# Mutating a nanobody against an ArnR1-like winged helix protein

The target is an ArnR1-like winged helix-turn-helix domain-containing protein from Nitrososphaerota.

Target sequence, possibly a single domain: MDLIEESTKILSAALEGASRARIAALQQHLKHNEIEWLLKMLVDRKLLEMDSTSSSAYYWTTVNGVKLLEIRFNMERMLQAQKSLV

Starting nanobody: QVQLVESGGGLVQAGGSLRLSCAASRRISDFNAMAWFRQAPGKEREFVAKIFPSDGIITYGDSVKGRFTISRDNAEYLVYLQMDSLKPEDTAVYYCAAIGPDTQSTRHSGFGYWGQGTQVTVSS

In silico complex, binder last:
Amino acid sequence: MDLIEESTKILSAALEGASRARIAALQQHLKHNEIEWLLKMLVDRKLLEMDSTSSSAYYWTTVNGVKLLEIRFNMERMLQAQKSLV
Amino acid sequence: QVQLVESGGGLVQAGGSLRLSCAASRRISDFNAMAWFRQAPGKEREFVAKIFPSDGIITYGDSVKGRFTISRDNAEYLVYLQMDSLKPEDTAVYYCAAIGPDTQSTRHSGFGYWGQGTQVTVSS
Repeated sequence: MDLIEESTKILSAALEGASRARIAALQQHLKHNEIEWLLKMLVDRKLLEMDSTSSSAYYWTTVNGVKLLEIRFNMERMLQAQKSLV
Repeated sequence: QVQLVESGGGLVQAGGSLRLSCAASRRISDFNAMAWFRQAPGKEREFVAKIFPSDGIITYGDSVKGRFTISRDNAEYLVYLQMDSLKPEDTAVYYCAAIGPDTQSTRHSGFGYWGQGTQVTVSS
């Protein structure tokens, strides 16, 4: 499991809220326990928050999670540019 | 004291365009997020668009994606909502809202600062 890639997918999906089912559908290549571990890790690190006021578990990317997304997107742009020089 | 003041609302024909402005009493970069919401009569308030000023990440509500654009002024006191291809269903009071620097939540309940709203009416 590529931790950064999978975390980025979850954080992007949850920018305007994402259900547990929505997250699982985006990460069908991961086992159930891997998804649960990722969600717990992201919440524990305060990059994601769980909204328990809805009828099902809903996740929202925090301000810090948004900052992580910006860092990842900038890294991807830089690597793509250097790859193009070849 | 934080104040948000919307302007630019009015009457427009379907298919037309309108630009809303939100003037903030503080620099936009002092907020963790800024957003537009709208409320039509008898309906619940609906998320329209959100911007995270420090990194420029933007999200849109599904009903406006592709037609509306949120942006900010280089002077750092204004946020805009450009509304194109307007429909009668876009008729609502539009609100500017913000999340302060001490709030990490980006949920809609995290928006603690609100403007008074500006009316947008789209005629058929």

All structures and binding changes described here are a computational model's predictions, not experimental observations.

## CDR3 and its partners in CDR2

The first variant gives the binder tyrosine in place of Asp55 and lysine in place of both Thr106 and Arg107. Predicted binding is greatly reduced relative to the template, meaning the best design so far, here the starting nanobody. In the template, Asp55 lies against target Val66 and Glu70, Thr106 hydrogen-bonds to the backbone of target Thr61, and Arg107 forms salt bridges with target Glu49 and Asp51. The model cannot place the variant reliably, and no single mutation can be blamed.

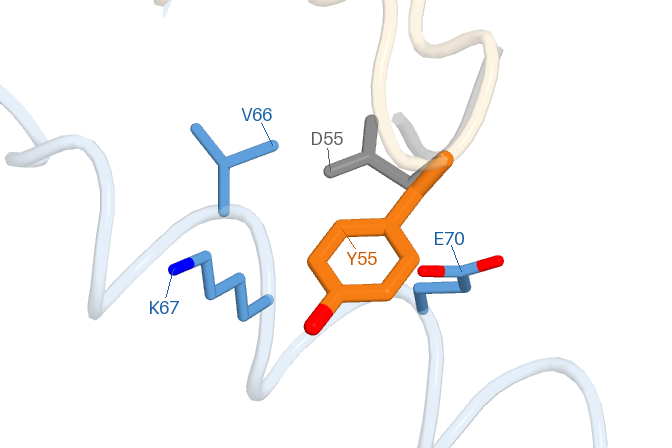
Tyrosine in place of Asp55, overlaid on the template's pose near target Val66, Lys67 and Glu70, with the old side chain gray, the new one orange and target residues blue. The close-ups each come from a single predicted structure, whose polar contacts are dashed; only those that persist from model to model count as bonds in the text.

Glutamine in place of binder Thr103 is predicted to be very harmful. The threonine only grazes target Val63, so its contacts do not explain why the variant lacks a dependable pose.

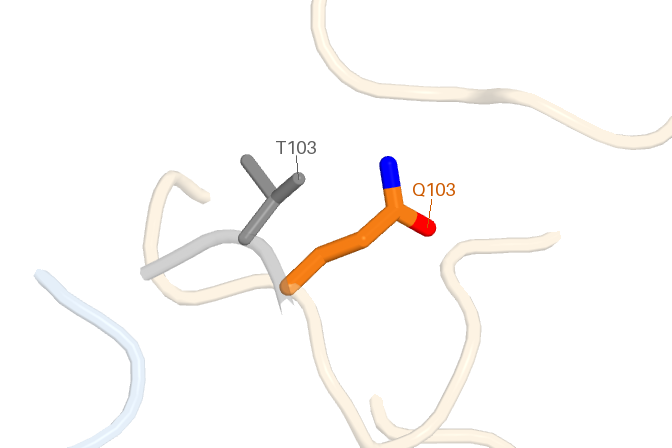
Glutamine in place of Thr103, with no target residue near enough to draw.

With glutamate in place of Asp55, lysine in place of Gln104 and phenylalanine in place of Arg107, the binder comes out far behind in the prediction. The template's Gln104 hydrogen-bonds to the backbone at target Val63 and Asn64, while the new contacts are uncertain. Phenylalanine cannot reproduce arginine's salt bridges, which may be part of the cost.

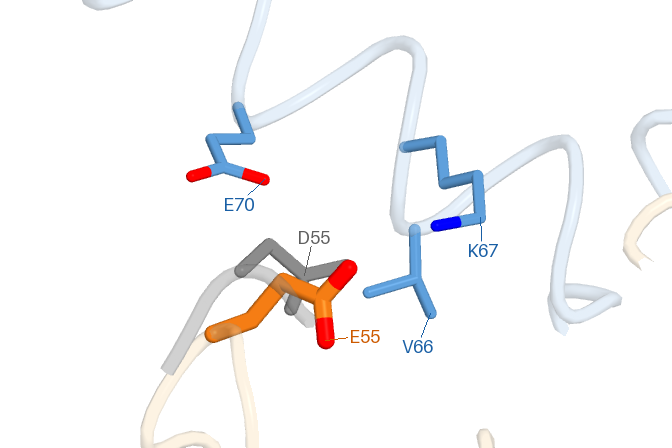
Glutamate in place of Asp55, near target Val66, Lys67 and Glu70.

Arginine in place of Asp55, aspartate in place of Ser105 and lysine in place of Arg107 make the nanobody much less likely to bind, by the model. No trustworthy pose emerges. Binder Ser105 hydrogen-bonds to target Glu49 in the template, and an aspartate there could repel that partner.

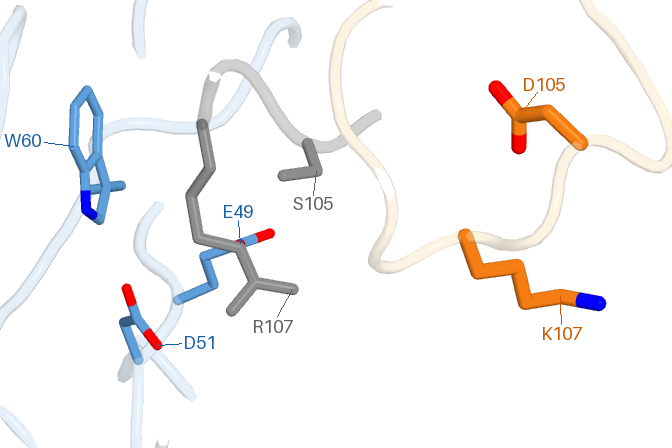
Lysine in place of Arg107 and aspartate in place of Ser105, overlaid on the template's pose near target Glu49, Asp51 and Trp60.

The next variant has glutamate in place of both Thr59 and Thr103, and tryptophan in place of Arg107. Predicted binding drops sharply. Binder Thr59 originally rests against target Leu15, but the variant's placement is unresolved. Adding two negative charges while removing a positive one plausibly suits this acidic surface poorly.

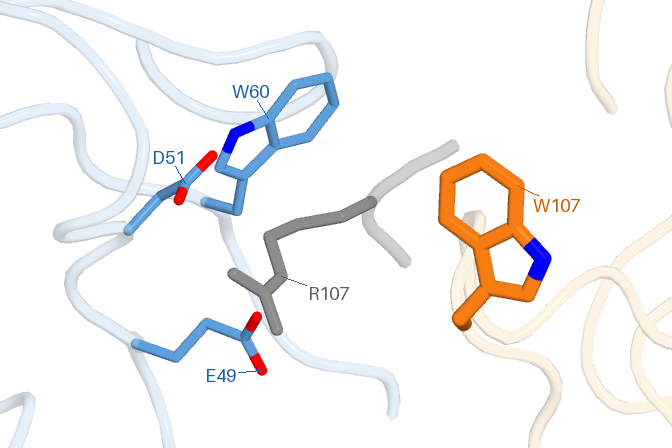
Tryptophan in place of Arg107, overlaid on the template's pose near target Glu49, Asp51 and Trp60.

Asparagine in place of Gln104, with tyrosine in place of both Thr106 and His108, is predicted to be strongly harmful. In the template, Thr106 fits against target Thr62 and Val63, and His108 touches target Trp60 and hydrogen-bonds to target Glu16. Two tyrosines may crowd these sites, though there is no reliable structure to confirm it.

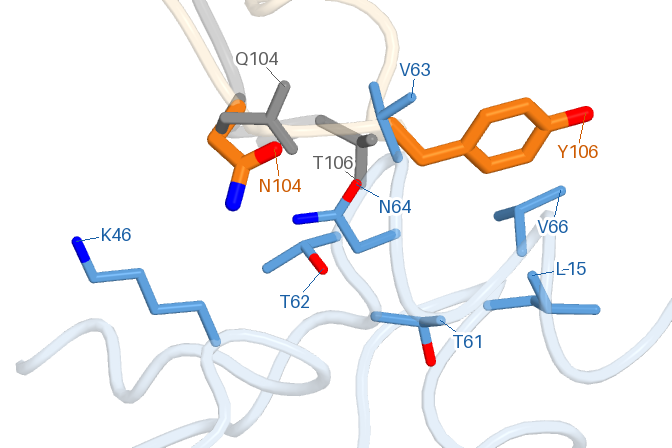
Tyrosine in place of Thr106 and asparagine in place of Gln104, near target Thr61, Thr62, Val63 and Asn64.

## Binder Ile57 beside the target helix

Tyrosine in place of Ile57 comes out far behind the template, still the starting nanobody, in the prediction. The isoleucine nestles against target Leu15, Val66 and Glu70. The variant finds no convincing fit, perhaps because a large ring does not suit that space.

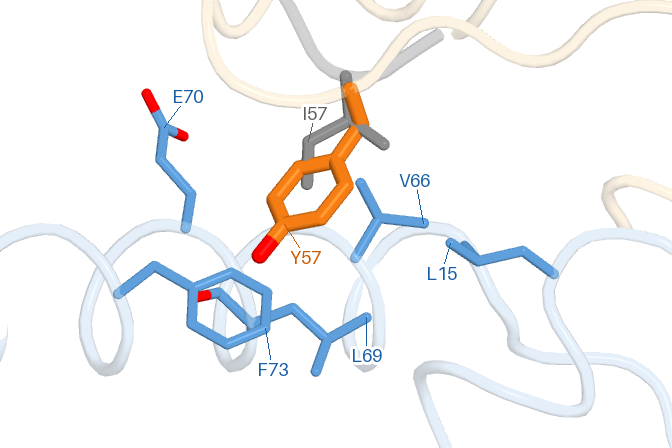
Tyrosine in place of Ile57, near target Leu15, Val66, Leu69, Glu70 and Phe73.

Histidine in place of Ile57 greatly reduces predicted binding too, again leaving the pose uncertain. Histidine is smaller than tyrosine, but both have flat rings and polar groups. Together they suggest that this largely hydrophobic patch prefers an aliphatic side chain.

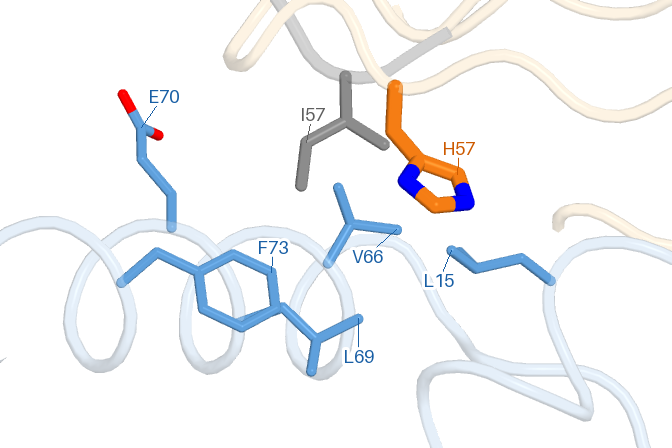
Histidine in place of Ile57, near target Leu15, Val66, Leu69, Glu70 and Phe73.

## The acidic patch on the target's strands

With tyrosine in place of Ser105, the nanobody is far less likely to bind, by the model, and has no well-defined placement. Tyrosine keeps a hydroxyl but holds it much farther from the backbone, probably too far to preserve serine's hydrogen bond to target Glu49.

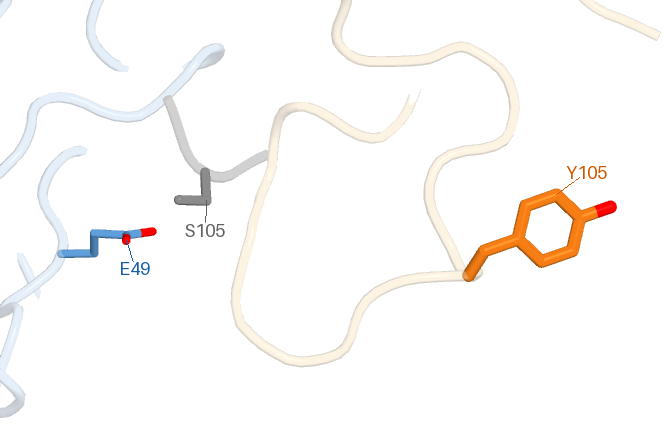
Tyrosine in place of Ser105, overlaid on the template's pose near target Glu49.

Valine in place of Ile57, arginine in place of Ser105 and serine in place of Arg107 are together predicted to be very harmful. The variant does not dock convincingly. An arginine two positions earlier in the loop may be no substitute for the one facing target Glu49 and Asp51, although the valine could also contribute.

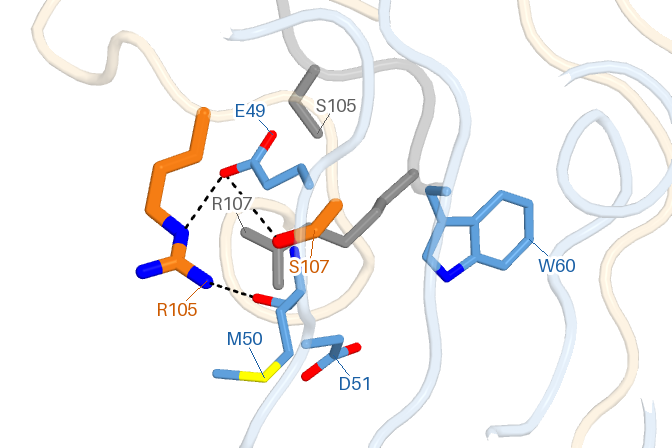
Serine in place of Arg107 and arginine in place of Ser105, near target Glu49, Met50, Asp51 and Trp60.

Asparagine in place of Arg107, on its own, falls far behind in the prediction and yields no dependable complex. Short and neutral, asparagine cannot form salt bridges with target Glu49 and Asp51, and offers less surface to target Trp60. Because this mutation is isolated, it is the clearest evidence that the binder's arginine matters.

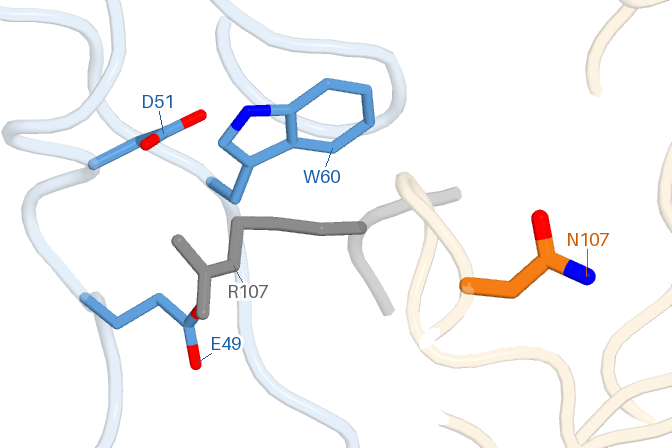
Asparagine in place of Arg107, overlaid on the template's pose near target Glu49, Asp51 and Trp60.

## Along the target helix and the loop before it

Asparagine in place of binder Asp55 leaves predicted binding essentially unchanged, and the template stays as it is. The amide removes a negative charge beside target Glu70, still touches that residue and hydrogen-bonds to the backbone of target Val66. Relieving the repulsion is apparently not enough for a net gain.

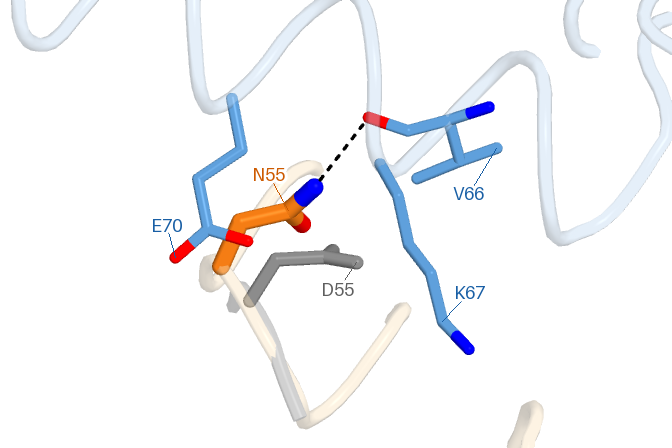
Asparagine in place of Asp55, near target Val66, Lys67 and Glu70.

Isoleucine in place of binder Thr103 is predicted to be highly harmful. As with glutamine, the pose becomes unreliable, which threonine's faint contact with target Val63 cannot explain. The threonine may instead support the shape of CDR3.

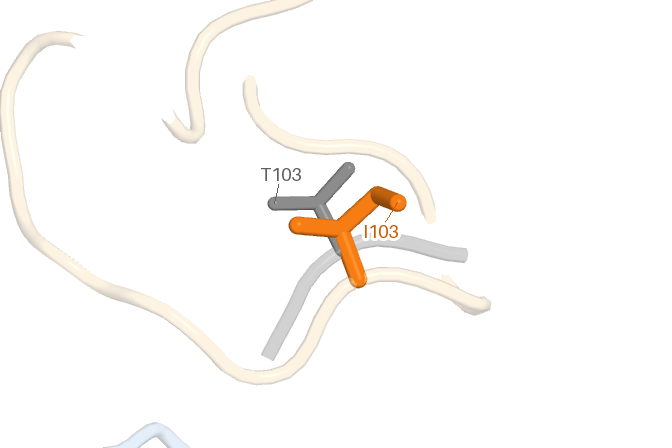
Isoleucine in place of Thr103, with no target residue near enough to draw.

Another variant combines tyrosine in place of Phe52, methionine in place of Ser105 and isoleucine in place of Thr106. Predicted binding is much reduced, with no credible pose. The template's Phe52 leans on target Val66, while its Ser105 and Thr106 hydrogen-bond to target Glu49 and Thr61. Losing both CDR3 hydroxyls is one possible cause.

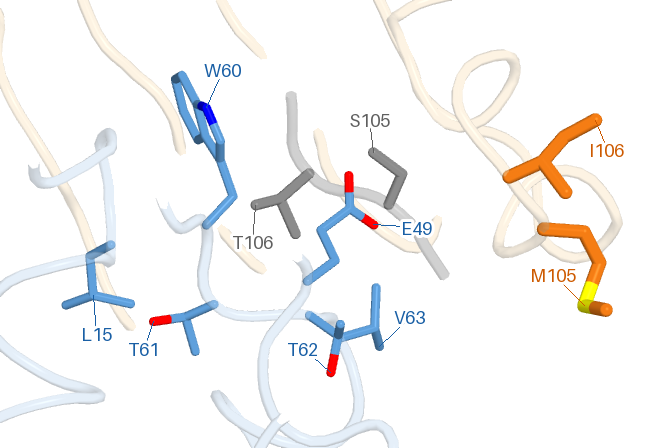
Isoleucine in place of Thr106 and methionine in place of Ser105, overlaid on the template's pose near target Glu49, Thr61, Thr62 and Val63.

Leucine in place of Asn32, in CDR1, comes out behind in the prediction. The asparagine touches target Val63, whereas the leucine meets target Leu69 and Phe73 with the nanobody docked differently. These hydrophobic contacts seem not to compensate for leaving the original arrangement.

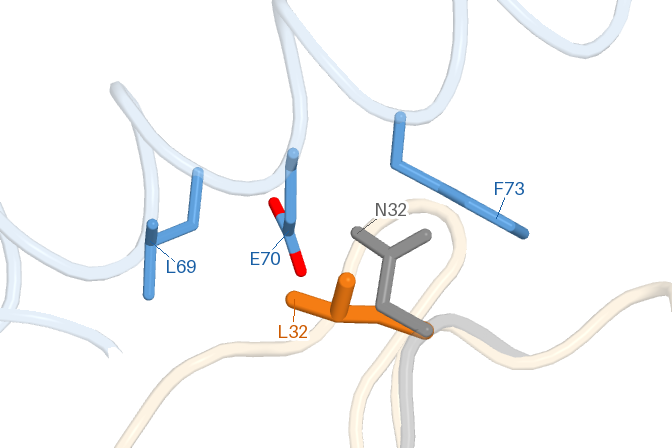
Leucine in place of Asn32, near target Leu69, Glu70 and Phe73, with the template overlaid on the new pose.

Serine in place of binder Asp55 is predicted to be helpful, and this variant becomes the template. Serine keeps the contact with target Glu70 without a like charge, although both it and binder Ile57 lose touch with target Val66. Since neutral asparagine brings no gain, serine's smaller size probably matters alongside the loss of charge.

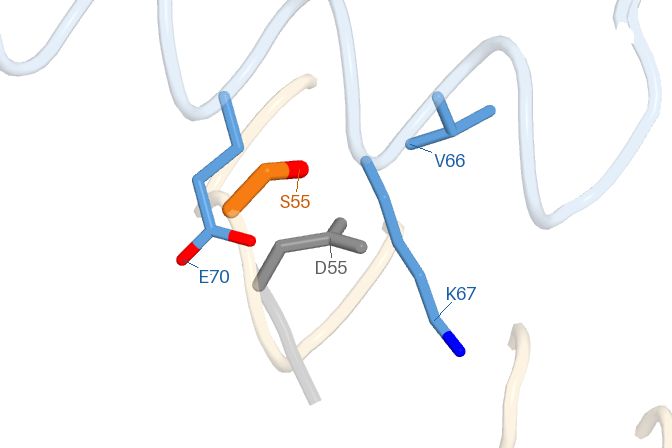
Serine in place of Asp55, near target Val66, Lys67 and Glu70.

Isoleucine in place of Pro53, leucine in place of Gln104 and alanine in place of Gly110 improve predicted binding, and all three join Ser55 in the template. Binder Leu104 retains the backbone-to-backbone hydrogen bond with target Val63, which needs no particular side chain, and lies against target Asn64 where glutamine hydrogen-bonds to it. Binder positions 53 and 110 make no lasting target contact before or after, but could affect loop shape. The gain cannot be assigned to any one mutation.

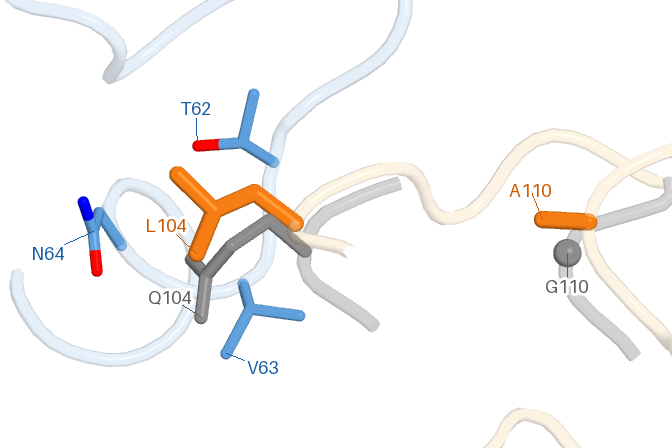
Leucine in place of Gln104 and alanine in place of Gly110, with target Thr62, Val63 and Asn64.

With arginine in place of Asn32, histidine in place of Thr59 and alanine in place of Ser105, the nanobody is less likely to bind than this template, by the model. It adopts another pose, where its Arg32 forms a salt bridge with target Glu70 but approaches the like charge of target Lys67. Binder His59 meets target Ser12 and Phe73, giving up threonine's contact with target Leu15 and hydrogen bond to target Glu16. Binder Ala105 loses the bond to target Glu49. The new interactions apparently do not repay these losses, and none of the mutations is kept.

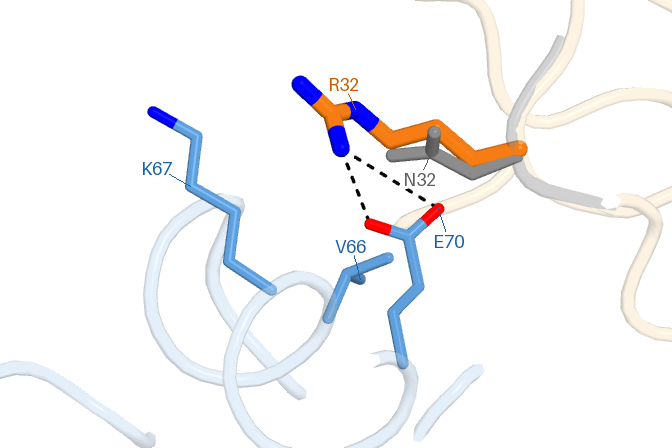
Arginine in place of Asn32, near target Val66, Lys67 and Glu70, with the template overlaid on the new pose.

Isoleucine in place of binder Thr106, now as a single mutation, reduces predicted binding. It touches target Leu15, Thr61 and Val63, but the hydrogen bond to the Thr61 backbone disappears, as does the contact between binder Leu104 and target Asn64. Threonine and isoleucine branch alike, so the missing hydroxyl or the extra bulk is the likely cause.

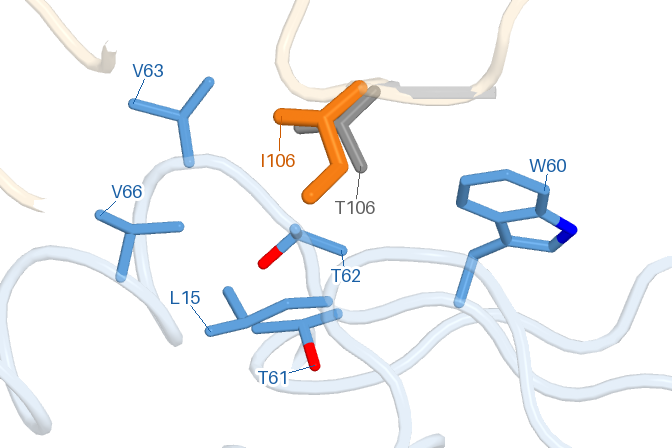
Isoleucine in place of Thr106, near target Leu15, Thr61, Thr62 and Val63.

## The whole interface

The best design has isoleucine in place of Pro53, serine in place of Asp55, leucine in place of Gln104 and alanine in place of Gly110. It comes out far ahead of the starting nanobody in the prediction, with moderate confidence in the modelled interface.

Final nanobody: QVQLVESGGGLVQAGGSLRLSCAASRRISDFNAMAWFRQAPGKEREFVAKIFISSGIITYGDSVKGRFTISRDNAEYLVYLQMDSLKPEDTAVYYCAAIGPDTLSTRHSAFGYWGQGTQVTVSS

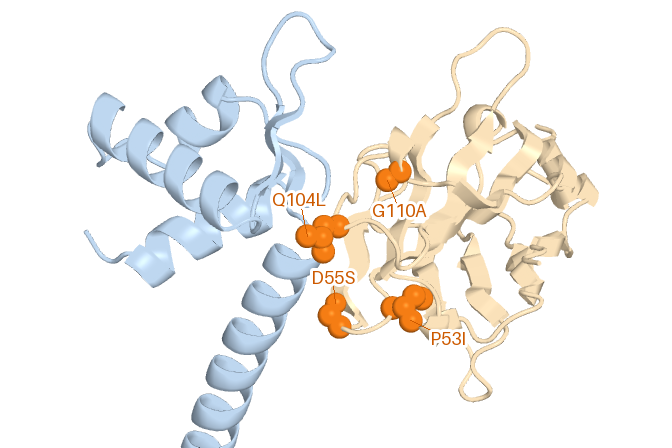
The final complex, with the target pale blue, the binder pale orange and the side chains that differ from the start as orange spheres.

The predictions favor a binder that preserves the polar contacts of CDR3. That means arginine at 107 for target Glu49, Asp51 and Trp60, a small hydroxyl side chain at 105 for target Glu49, and threonine at 106 for the backbone of target Thr61. Binder Phe47, Lys50, Thr59 and His108 surround target Glu16, with Lys50 supplying a salt bridge, though none of them is tested alone.

Along the target helix, the model favors small, neutral serine at binder position 55 beside target Glu70, and aliphatic isoleucine at 57, which ends up against target Leu69, Glu70 and Phe73. Binder Phe52 covers target Leu15 and Val66. Leucine at 104 keeps the backbone bond to target Val63 and is favored as a set with binder Ile53 and Ala110.

The predictions argue against polar rings at binder position 57, a bulky ring at 105, and replacing Thr106 or Arg107. They also favor keeping Thr103 despite its minimal contact, and Asn32, since both variants that mutate it shift the pose and fall behind.